The surface this binder covers has two parts: a short helical stretch near the start of the target chain, and the β-strands and loops beside it. Together they offer a mix of oily, polar and charged side chains. The target is a peptidase S24/S26A/S26B/S26C domain-containing protein from the PVC group, and the binder is a helical miniprotein of 92 residues. All the structures and binding effects here come from computation, and none has been measured.

Target sequence: MALSSFHSPTIIAELLRQQTPVTFRARGPSMKPTIRDGSQLHCLPAPARLPRGSIVLYTFCGRLCAHRLLRHDRHTRRMYVVGDAALTGGRWLPAESVLGVVVAARDERRERPLATRAARWRGLLRHVLRPARRWVHRWRQRLHALTSAKRPS

Starting binder: MEFDKKPTGEAQLRVKLRKMREHMEAVKRAYLEMAREKGYGEERYREFVREMRRMYERANAKFLDDFVIDDPDLIRELNRQFEIIFNEVFLG

Predicted complex (target, then binder):
């Protein structure tokens, strides 16, 4: 697991630094439901200007991460990124650590554009609505607990 | 815009092969330093080489899956270059 994952991130990073588009398979749940585990991601090198709501690629602790850009602090040259599945928190990155941008994701159902203005705005709205998403999450947990408590075992 | 898998796949393969060679050379150097310190001989080296082959074969399969490479020409080229590089580093 670690050696194979380590090699792929370094290859992706080098290709993007050489201004080469790259396609690769996503791993992990942090961008759910926007990007499902195993989806085919289409990525471009980071443009000079990254619009808010872009899904950016960066490395952290030897792992390749794809997260949504929420804020760009131009004074400190840092970018605040958050996974779409996250209900709290986020991470500040140096702007220069961003390798590229995810422009599309394909799975067995369809290919979805992720870098269009509409896609970026829907993504930003998702993060504005985190308090409501937390409430829905807790409600689902209550319903699951109620249905499980009634089942004989 | 659609991505042309063949040109992108060739670039990905080129970077993979270069990084794989560099990794093989580094691992061999680290092994030989340890082997000199501990007095390991040729039978241990042959076992090390067998283990490395299995590891790189798994890594190559993972590479093809991670980068969604299904072009038979690219897969054959990866396998051909792997054998050349592996033999040059570990058996040359």
């Amino acid at each position: 697991m670690a050696l194979s994952s380590f090699h792929s991130p370094t290859i992706i990073a080098e290709l993007l630094r050489q201004q080469t588009p790259v396609t690769f398979r996503a791993r992990g749940p942090s961008m759910k439901p926007t990007i499902r585990d195993g989806s085919q991601l289409h990525c471009l090198p980071a443009p000079a200007r990254l619009p808010r709501g872009s899904i950016v690629l960066y490395t952290f602790c030897g792992r390749l991460c794809a997260h949504r850009l929420l804020r760009h602090d131009r004074h400190t040259r840092r970018m605040y990124v958050v996974g779409d599945a996250a209900l709290t928190g986020g991470r500040w990155l140096p702007a220069e650590s961003v390798l590229g941008v995810v422009v599309a994701a394909r799975d067995e159902r369809r290919e979805r554009p992720l870098a269009t203005r509409a896609a970026r705005w829907r993504g930003l709205l998702r993060h504005v609505l985190r308090p409501a998403r937390r409430w829905v999450h807790r409600w689902r947990q209550r319903l699951h607990a109620l249905t499980s408590a009634k089942r004989p075992s | 815009m659609e991505f042309d898998k063949k040109p992108t796949g060739e670039a990905q393969l080129r970077v993979k092969l270069r990084k794989m060679r560099e990794h093989m050379e580094a691992v061999k150097r680290a092994y030989l330093e340890m082997a000199r310190e501990k007095g390991y001989g040729e039978e241990r080296y042959r076992e090390f080489v067998r283990e490395m082959r299995r590891m790189y074969e798994r890594a190559n399969a993972k590479f093809l899956d991670d980068f969604v490479i299904d072009d038979p020409d690219l897969i054959r080229e990866l396998n051909r270059q792997f054998e050349i590089i592996f033999n040059e580093v570990f058996l040359g």

Each step makes one or more replacements in the parent sequence, meaning the best design so far, and is judged against it.

The first step changes binder Phe3 to Ile, Arg18 to Lys, Arg58 to Leu and Asp65 to Tyr. Phe3 rests on target Pro21, His42 and Leu44, Arg18 forms a salt bridge with target Glu14, and Arg58 has no regular partner. Asp65 pairs with target Arg25 and Arg27 and also makes a backbone hydrogen bond to Arg25. In this variant, the binder's predicted hold on the target is far weaker, and no reliable bound structure emerges. Losing an aromatic ring or the acid facing the arginines could each be costly, but the effects can't be separated.

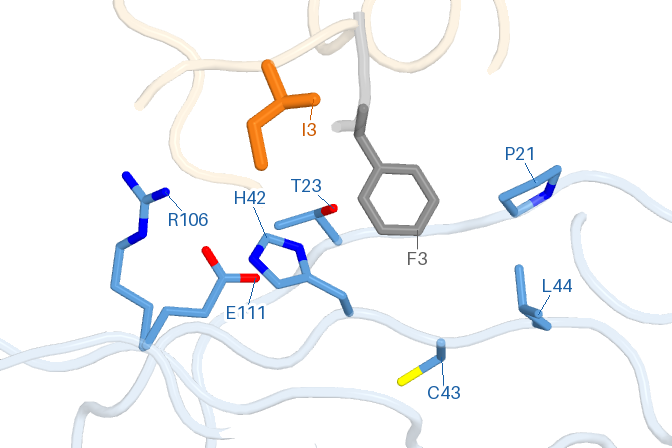
Phe3 to Ile, laid onto the parent's pose near target Pro21, His42 and Leu44, with the old side chain gray, the new one orange and target residues blue. Dashes in these pictures mark polar contacts in a single prediction; only those that persist from model to model count as bonds in the text.

Next comes Met1 to Gly, at the tip of the binder, where the methionine has no lasting contact. The variant behaves as an improved binder in the model and becomes the parent sequence. Gly1 only grazes target Glu111, but binder Glu2 gains contact with target Ala104 and a backbone hydrogen bond to Glu111, while Phe3 reaches target Gln40. Removing a bulky side chain may let the tail settle closer.

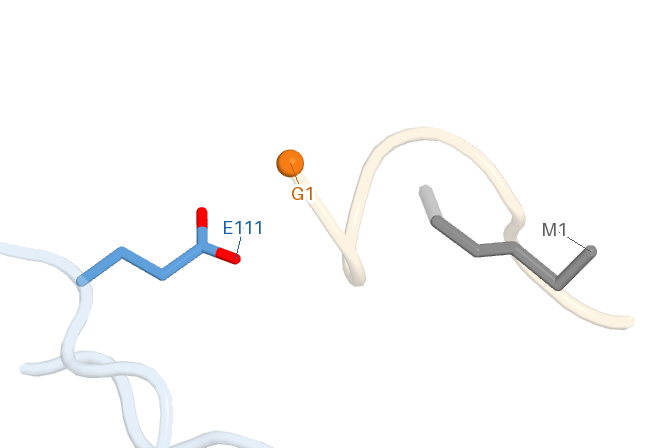
Met1 to Gly beside target Glu111, with the old binder laid onto the new pose.

The third step combines Gln12 to Tyr, Ala59 to Gln and Val68 to Ile, at positions touching target Leu15, Phe6 and Gln40, respectively. Predicted affinity is about the same, so the parent stays. Tyr12 adds contact with target Val22 and a hydrogen bond to the Thr23 backbone, and Ile68 reaches target Phe24. However, Gln59 only brushes Phe6, and binder Tyr56 loses that ring. Gains and losses may cancel.

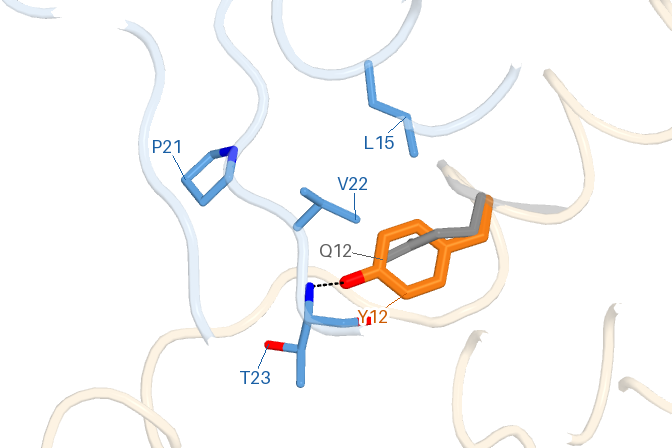
Gln12 to Tyr, with target Leu15, Pro21, Val22 and Thr23.

Val68 to Gly then alters the binder loop residue that leans on target Gln40. The computed hold is far weaker, with no dependable pose, and the change is dropped. Glycine removes the side chain and loosens the backbone, which might unsettle the neighboring binder residues 65 to 67 where they meet the target strand.

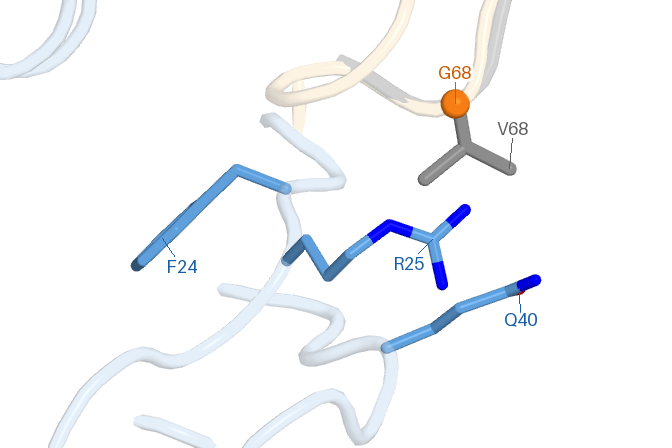
Val68 to Gly, laid onto the parent's pose near target Phe24, Arg25 and Gln40.

The fifth step makes Glu2 to Lys, Arg14 to Glu, Lys19 to Leu and Val68 to Phe. Glu2 touches target His42, Ala104 and Glu111, Arg14 skims Gln18, and Val68 meets Gln40. Lys19 lies along target Phe6, Thr10 and Ile11 and forms a salt bridge with Glu14. The variant is modelled as roughly equivalent to the parent, which is kept. The new residues at 2 and 14 find no partners, and Leu19 keeps the nonpolar contacts without the salt bridge. Phe68 spreads over target Phe24, Arg25 and Gln40, perhaps making up for those losses.

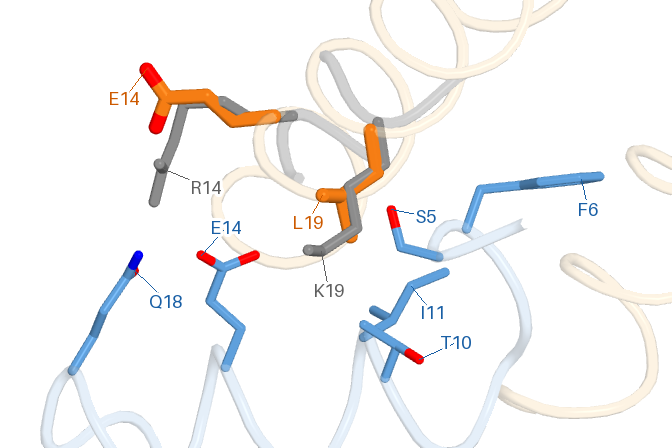
Lys19 to Leu and Arg14 to Glu, with target Phe6, Thr10, Ile11, Glu14 and Q18.

His23 to Asn follows. This histidine, in the binder's first helix, hydrogen-bonds to the backbone of target Ala2 and touches Phe6. Predicted affinity is diminished, and the parent stands. Asn23 keeps both interactions and adds target Leu3, so its own contacts don't explain the drop. Farther away, the binder's tail loses its contacts with target Ala104, Glu111 and Thr23.

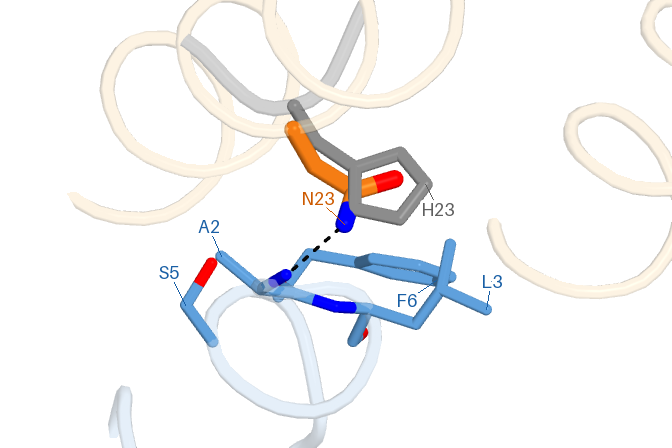
His23 to Asn, with target Ala2, Leu3, Ser5 and Phe6.

The seventh step tries Arg18 to Met, Phe63 to Leu and Phe67 to Ile. Arg18 pairs with target Glu14, Phe63 covers Ile11, and Phe67 sits among Ser8, Ile11, Ile12, Val22 and Phe24. The expected hold is far weaker, no credible complex forms, and the set is discarded. Phe67 bridges the target's helix and strand, a space that a smaller side chain may fill poorly, though the other ring and the salt bridge disappear too.

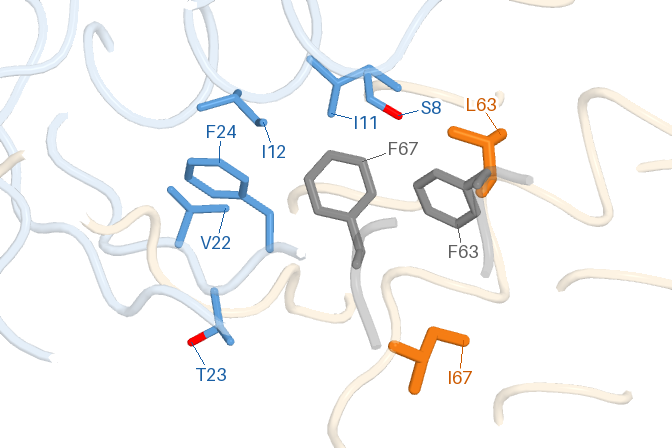
Phe67 to Ile and Phe63 to Leu, laid onto the parent's pose near target Ser8, Ile11, Ile12, Val22 and Phe24.

Then come Arg14 to Gly, Phe67 to Val and Val68 to Ala. These involve the light touch on target Gln18, the ring between helix and strand, and the contact with Gln40. The variant is predicted to be a severely compromised binder, without a trustworthy pose, and is set aside. Shrinking two adjacent hydrophobic residues probably leaves a gap, and glycine may also weaken the binder's first helix.

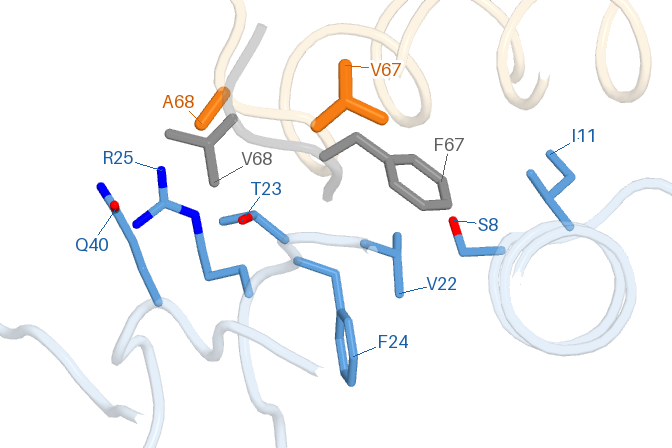
Phe67 to Val and Val68 to Ala, laid onto the parent's pose near target Ile11, Phe24, Arg25 and Gln40.

The ninth step brings together Lys16 to Tyr, His23 to Asn, Met55 to Tyr and Gln81 to Gly. Lys16 touches target Ile11 and His23 meets Ala2 and Phe6, while Met55 and Gln81 have no consistent partners in this parent. Computed affinity improves, and all four replacements enter the parent sequence. Tyr16 covers target Phe6 as well as Ile11, and Tyr55 lies against Leu3 and Phe6 with a hydrogen bond to the Leu3 backbone. Asn23 adds Leu3 and a hydrogen bond to target Ser5, while Gly81 makes no contact. In the tail, Phe3 shifts onto target Pro21, Cys43 and Leu44 as Glu2 releases Ala104 and Glu111.

Enclosing target Leu3 and Phe6 with aromatic rings plausibly drives the gain. Asn23 was unfavorable alone, so it either benefits from its new neighbors or is carried by them.

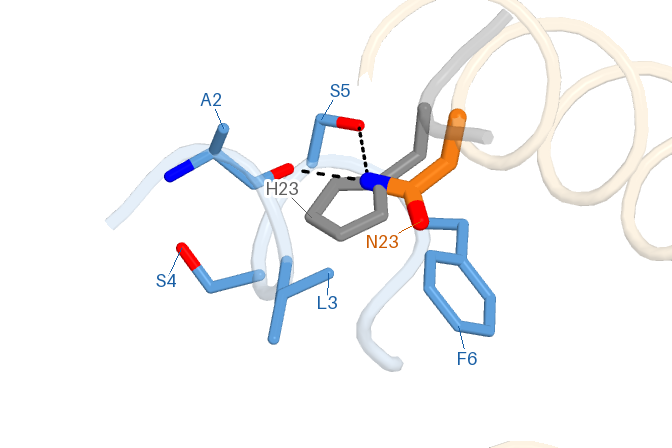
His23 to Asn, with target Ala2, Leu3, Ser4, Ser5 and Phe6.

Tyr55 to Met restores the original residue at the position that now touches target Leu3 and Phe6. The predicted hold is far weaker, so tyrosine stays. Met55 still reaches Leu3 but loses Phe6 and the hydrogen bond, and binder Phe3 slips off Pro21, Cys43 and Leu44. This single replacement shows that Tyr55 matters in the modelled complex, probably because it supplies both a broad ring and a hydroxyl.

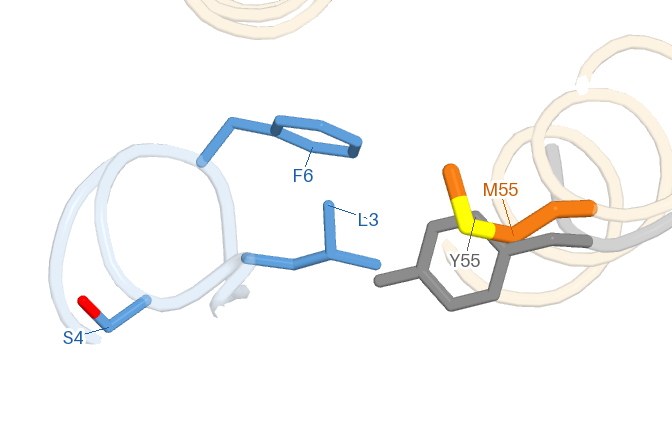
Tyr55 to Met, with target Leu3, Ser4 and Phe6.

The eleventh step is Ala30 to Glu, at a site in the binder's first helix with no regular target contact. The variant behaves as a poorer binder in the model and is not kept. Glu30 only grazes target Met1 and Ala2, while binder Phe3 moves toward Thr23, Gln40 and Leu41. A longer, charged side chain might disturb the fit of the target's N-terminus, but the contacts give no clear cause.

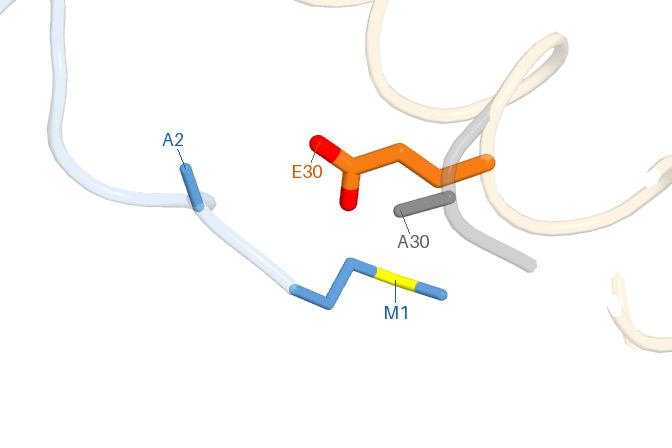
Ala30 to Glu, with target Met1 and Ala2.

Next are Phe3 to Gln, Tyr55 to Ala, Ala59 to Leu and Phe67 to Tyr. Phe3 nestles among target Pro21, His42, Cys43, Leu44 and Val103. Tyr55 and Ala59 both touch target Phe6, and Phe67 fills the space beside Ile11, Ile12 and Phe24. Expected affinity falls sharply, with no convincing pose, and the parent is unchanged. Losing Tyr55 might be enough, given the tenth step. Crowding at 59 and polar groups in the oily sites at 3 and 67 could add to the cost.

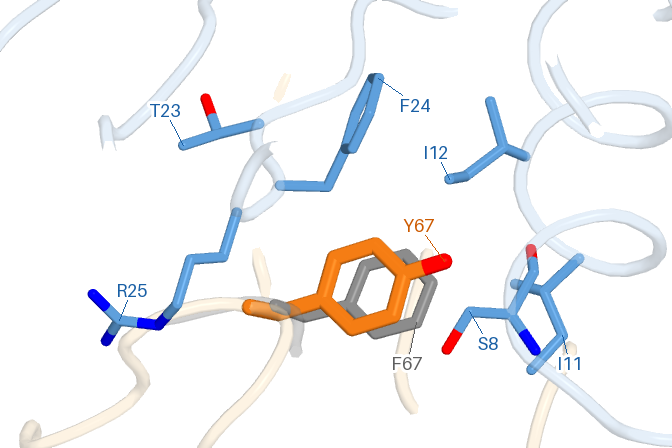
Phe67 to Tyr, laid onto the parent's pose near target Ser8, Ile11, Ile12 and Phe24.

Val68 to Gly returns in the current parent, where the valine touches target Phe24, Arg25 and Gln40. The computed hold is again far weaker, and valine remains. Gly68 keeps only a faint contact with Gln40, and binder Gln12 loses a hydrogen bond to the target Thr23 backbone. The additions around target Phe6 apparently can't compensate for a missing side chain here.

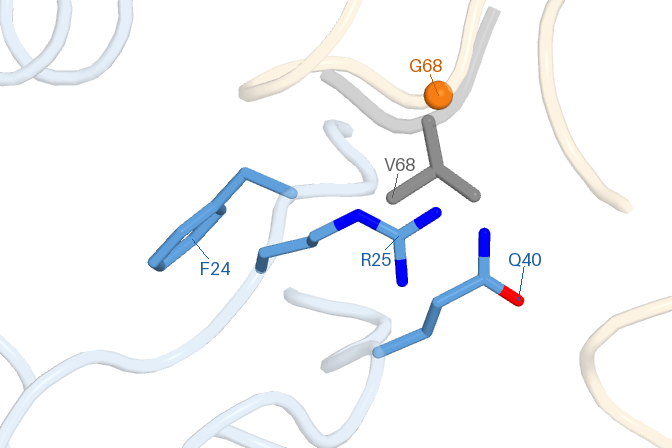
Val68 to Gly, with target Phe24, Arg25 and Gln40.

The fourteenth step joins Val68 to Gly with Tyr31 to His and Glu47 to Ala. Of the three old residues, only Val68 contacts the target, at Phe24, Arg25 and Gln40. The variant is predicted to be a weaker binder and is left behind. Gly68 just brushes Arg25 and Gln40, and His31 and Ala47 stay clear of the target. The loss is smaller than with glycine alone, which the contacts don't explain.

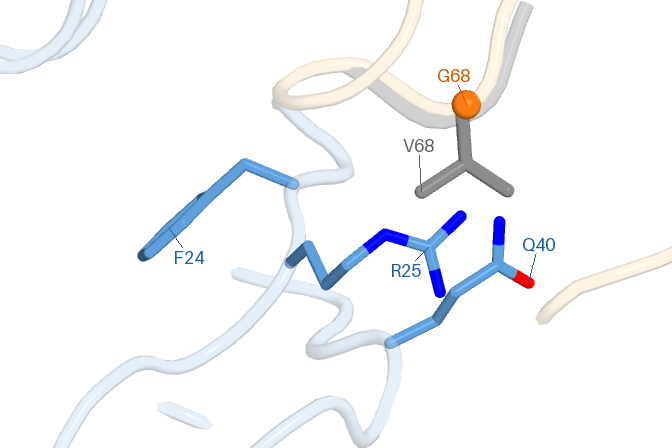
Val68 to Gly in the combined variant, with target Phe24, Arg25 and Gln40.

Another step makes Thr8 to Val, Met34 to Ala and Asn79 to Asp. Thr8 lightly touches target Pro21 and Thr23, and the other two have no lasting contacts. Predicted affinity improves, and all three are kept. Val8 rests against target Val22, so exchanging a hydroxyl for a methyl group plausibly suits this nonpolar spot. Ala34 and Asp79 make no contact but could act through the binder's fold, so valine can't take sole credit.

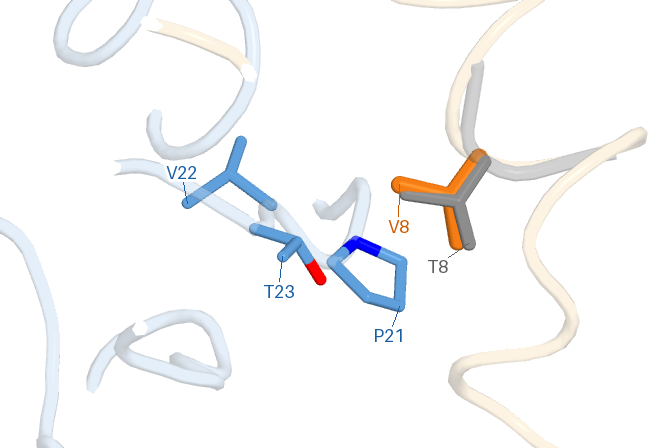
Thr8 to Val, with target Pro21, Val22 and Thr23.

That variant is the best design overall, predicted to bind far better than the start and with a confidently modelled interface. It carries Gly1, Val8, Tyr16, Asn23, Ala34, Tyr55, Asp79 and Gly81.

Final binder: GEFDKKPVGEAQLRVYLRKMRENMEAVKRAYLEAAREKGYGEERYREFVREMRRYYERANAKFLDDFVIDDPDLIRELDRGFEIIFNEVFLG

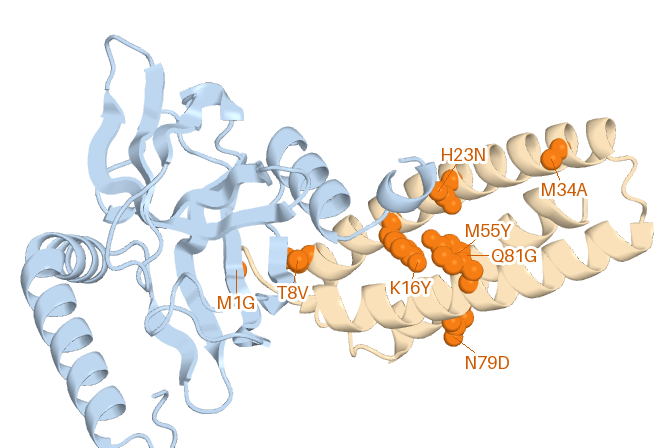
The whole final complex, with the target pale blue, the binder pale orange and side chains that differ from the start as orange spheres.

For this target, the predictions favor a hydrophobic enclosure around its Leu3 and Phe6. The best evidence is for tyrosine at binder position 55, which works alongside Tyr16, Met20, Asn23, Val27, Tyr56 and a small Ala59. They also favor a substantial hydrophobic side chain at binder position 68, against target Arg25 and Gln40. Valine serves, and isoleucine and phenylalanine appear tolerated in combination with other replacements.

The favored design also has binder Phe63 and Phe67 around target Ile11, Phe3 near target His42 and Leu44, and Val8 on target Val22. Binder Asp65 and Asp66 face target Arg25 and Arg27, while Arg18 and Lys19 face target Glu14. None of these positions was changed alone, so their individual worth is less certain, and the Lys19 salt bridge may be dispensable.

The models prefer glycine to methionine at binder position 1. They argue against glycine at 68, methionine in place of Tyr55, glutamate at 30, asparagine at 23 without its accompanying changes, and combinations that give up the interface phenylalanines.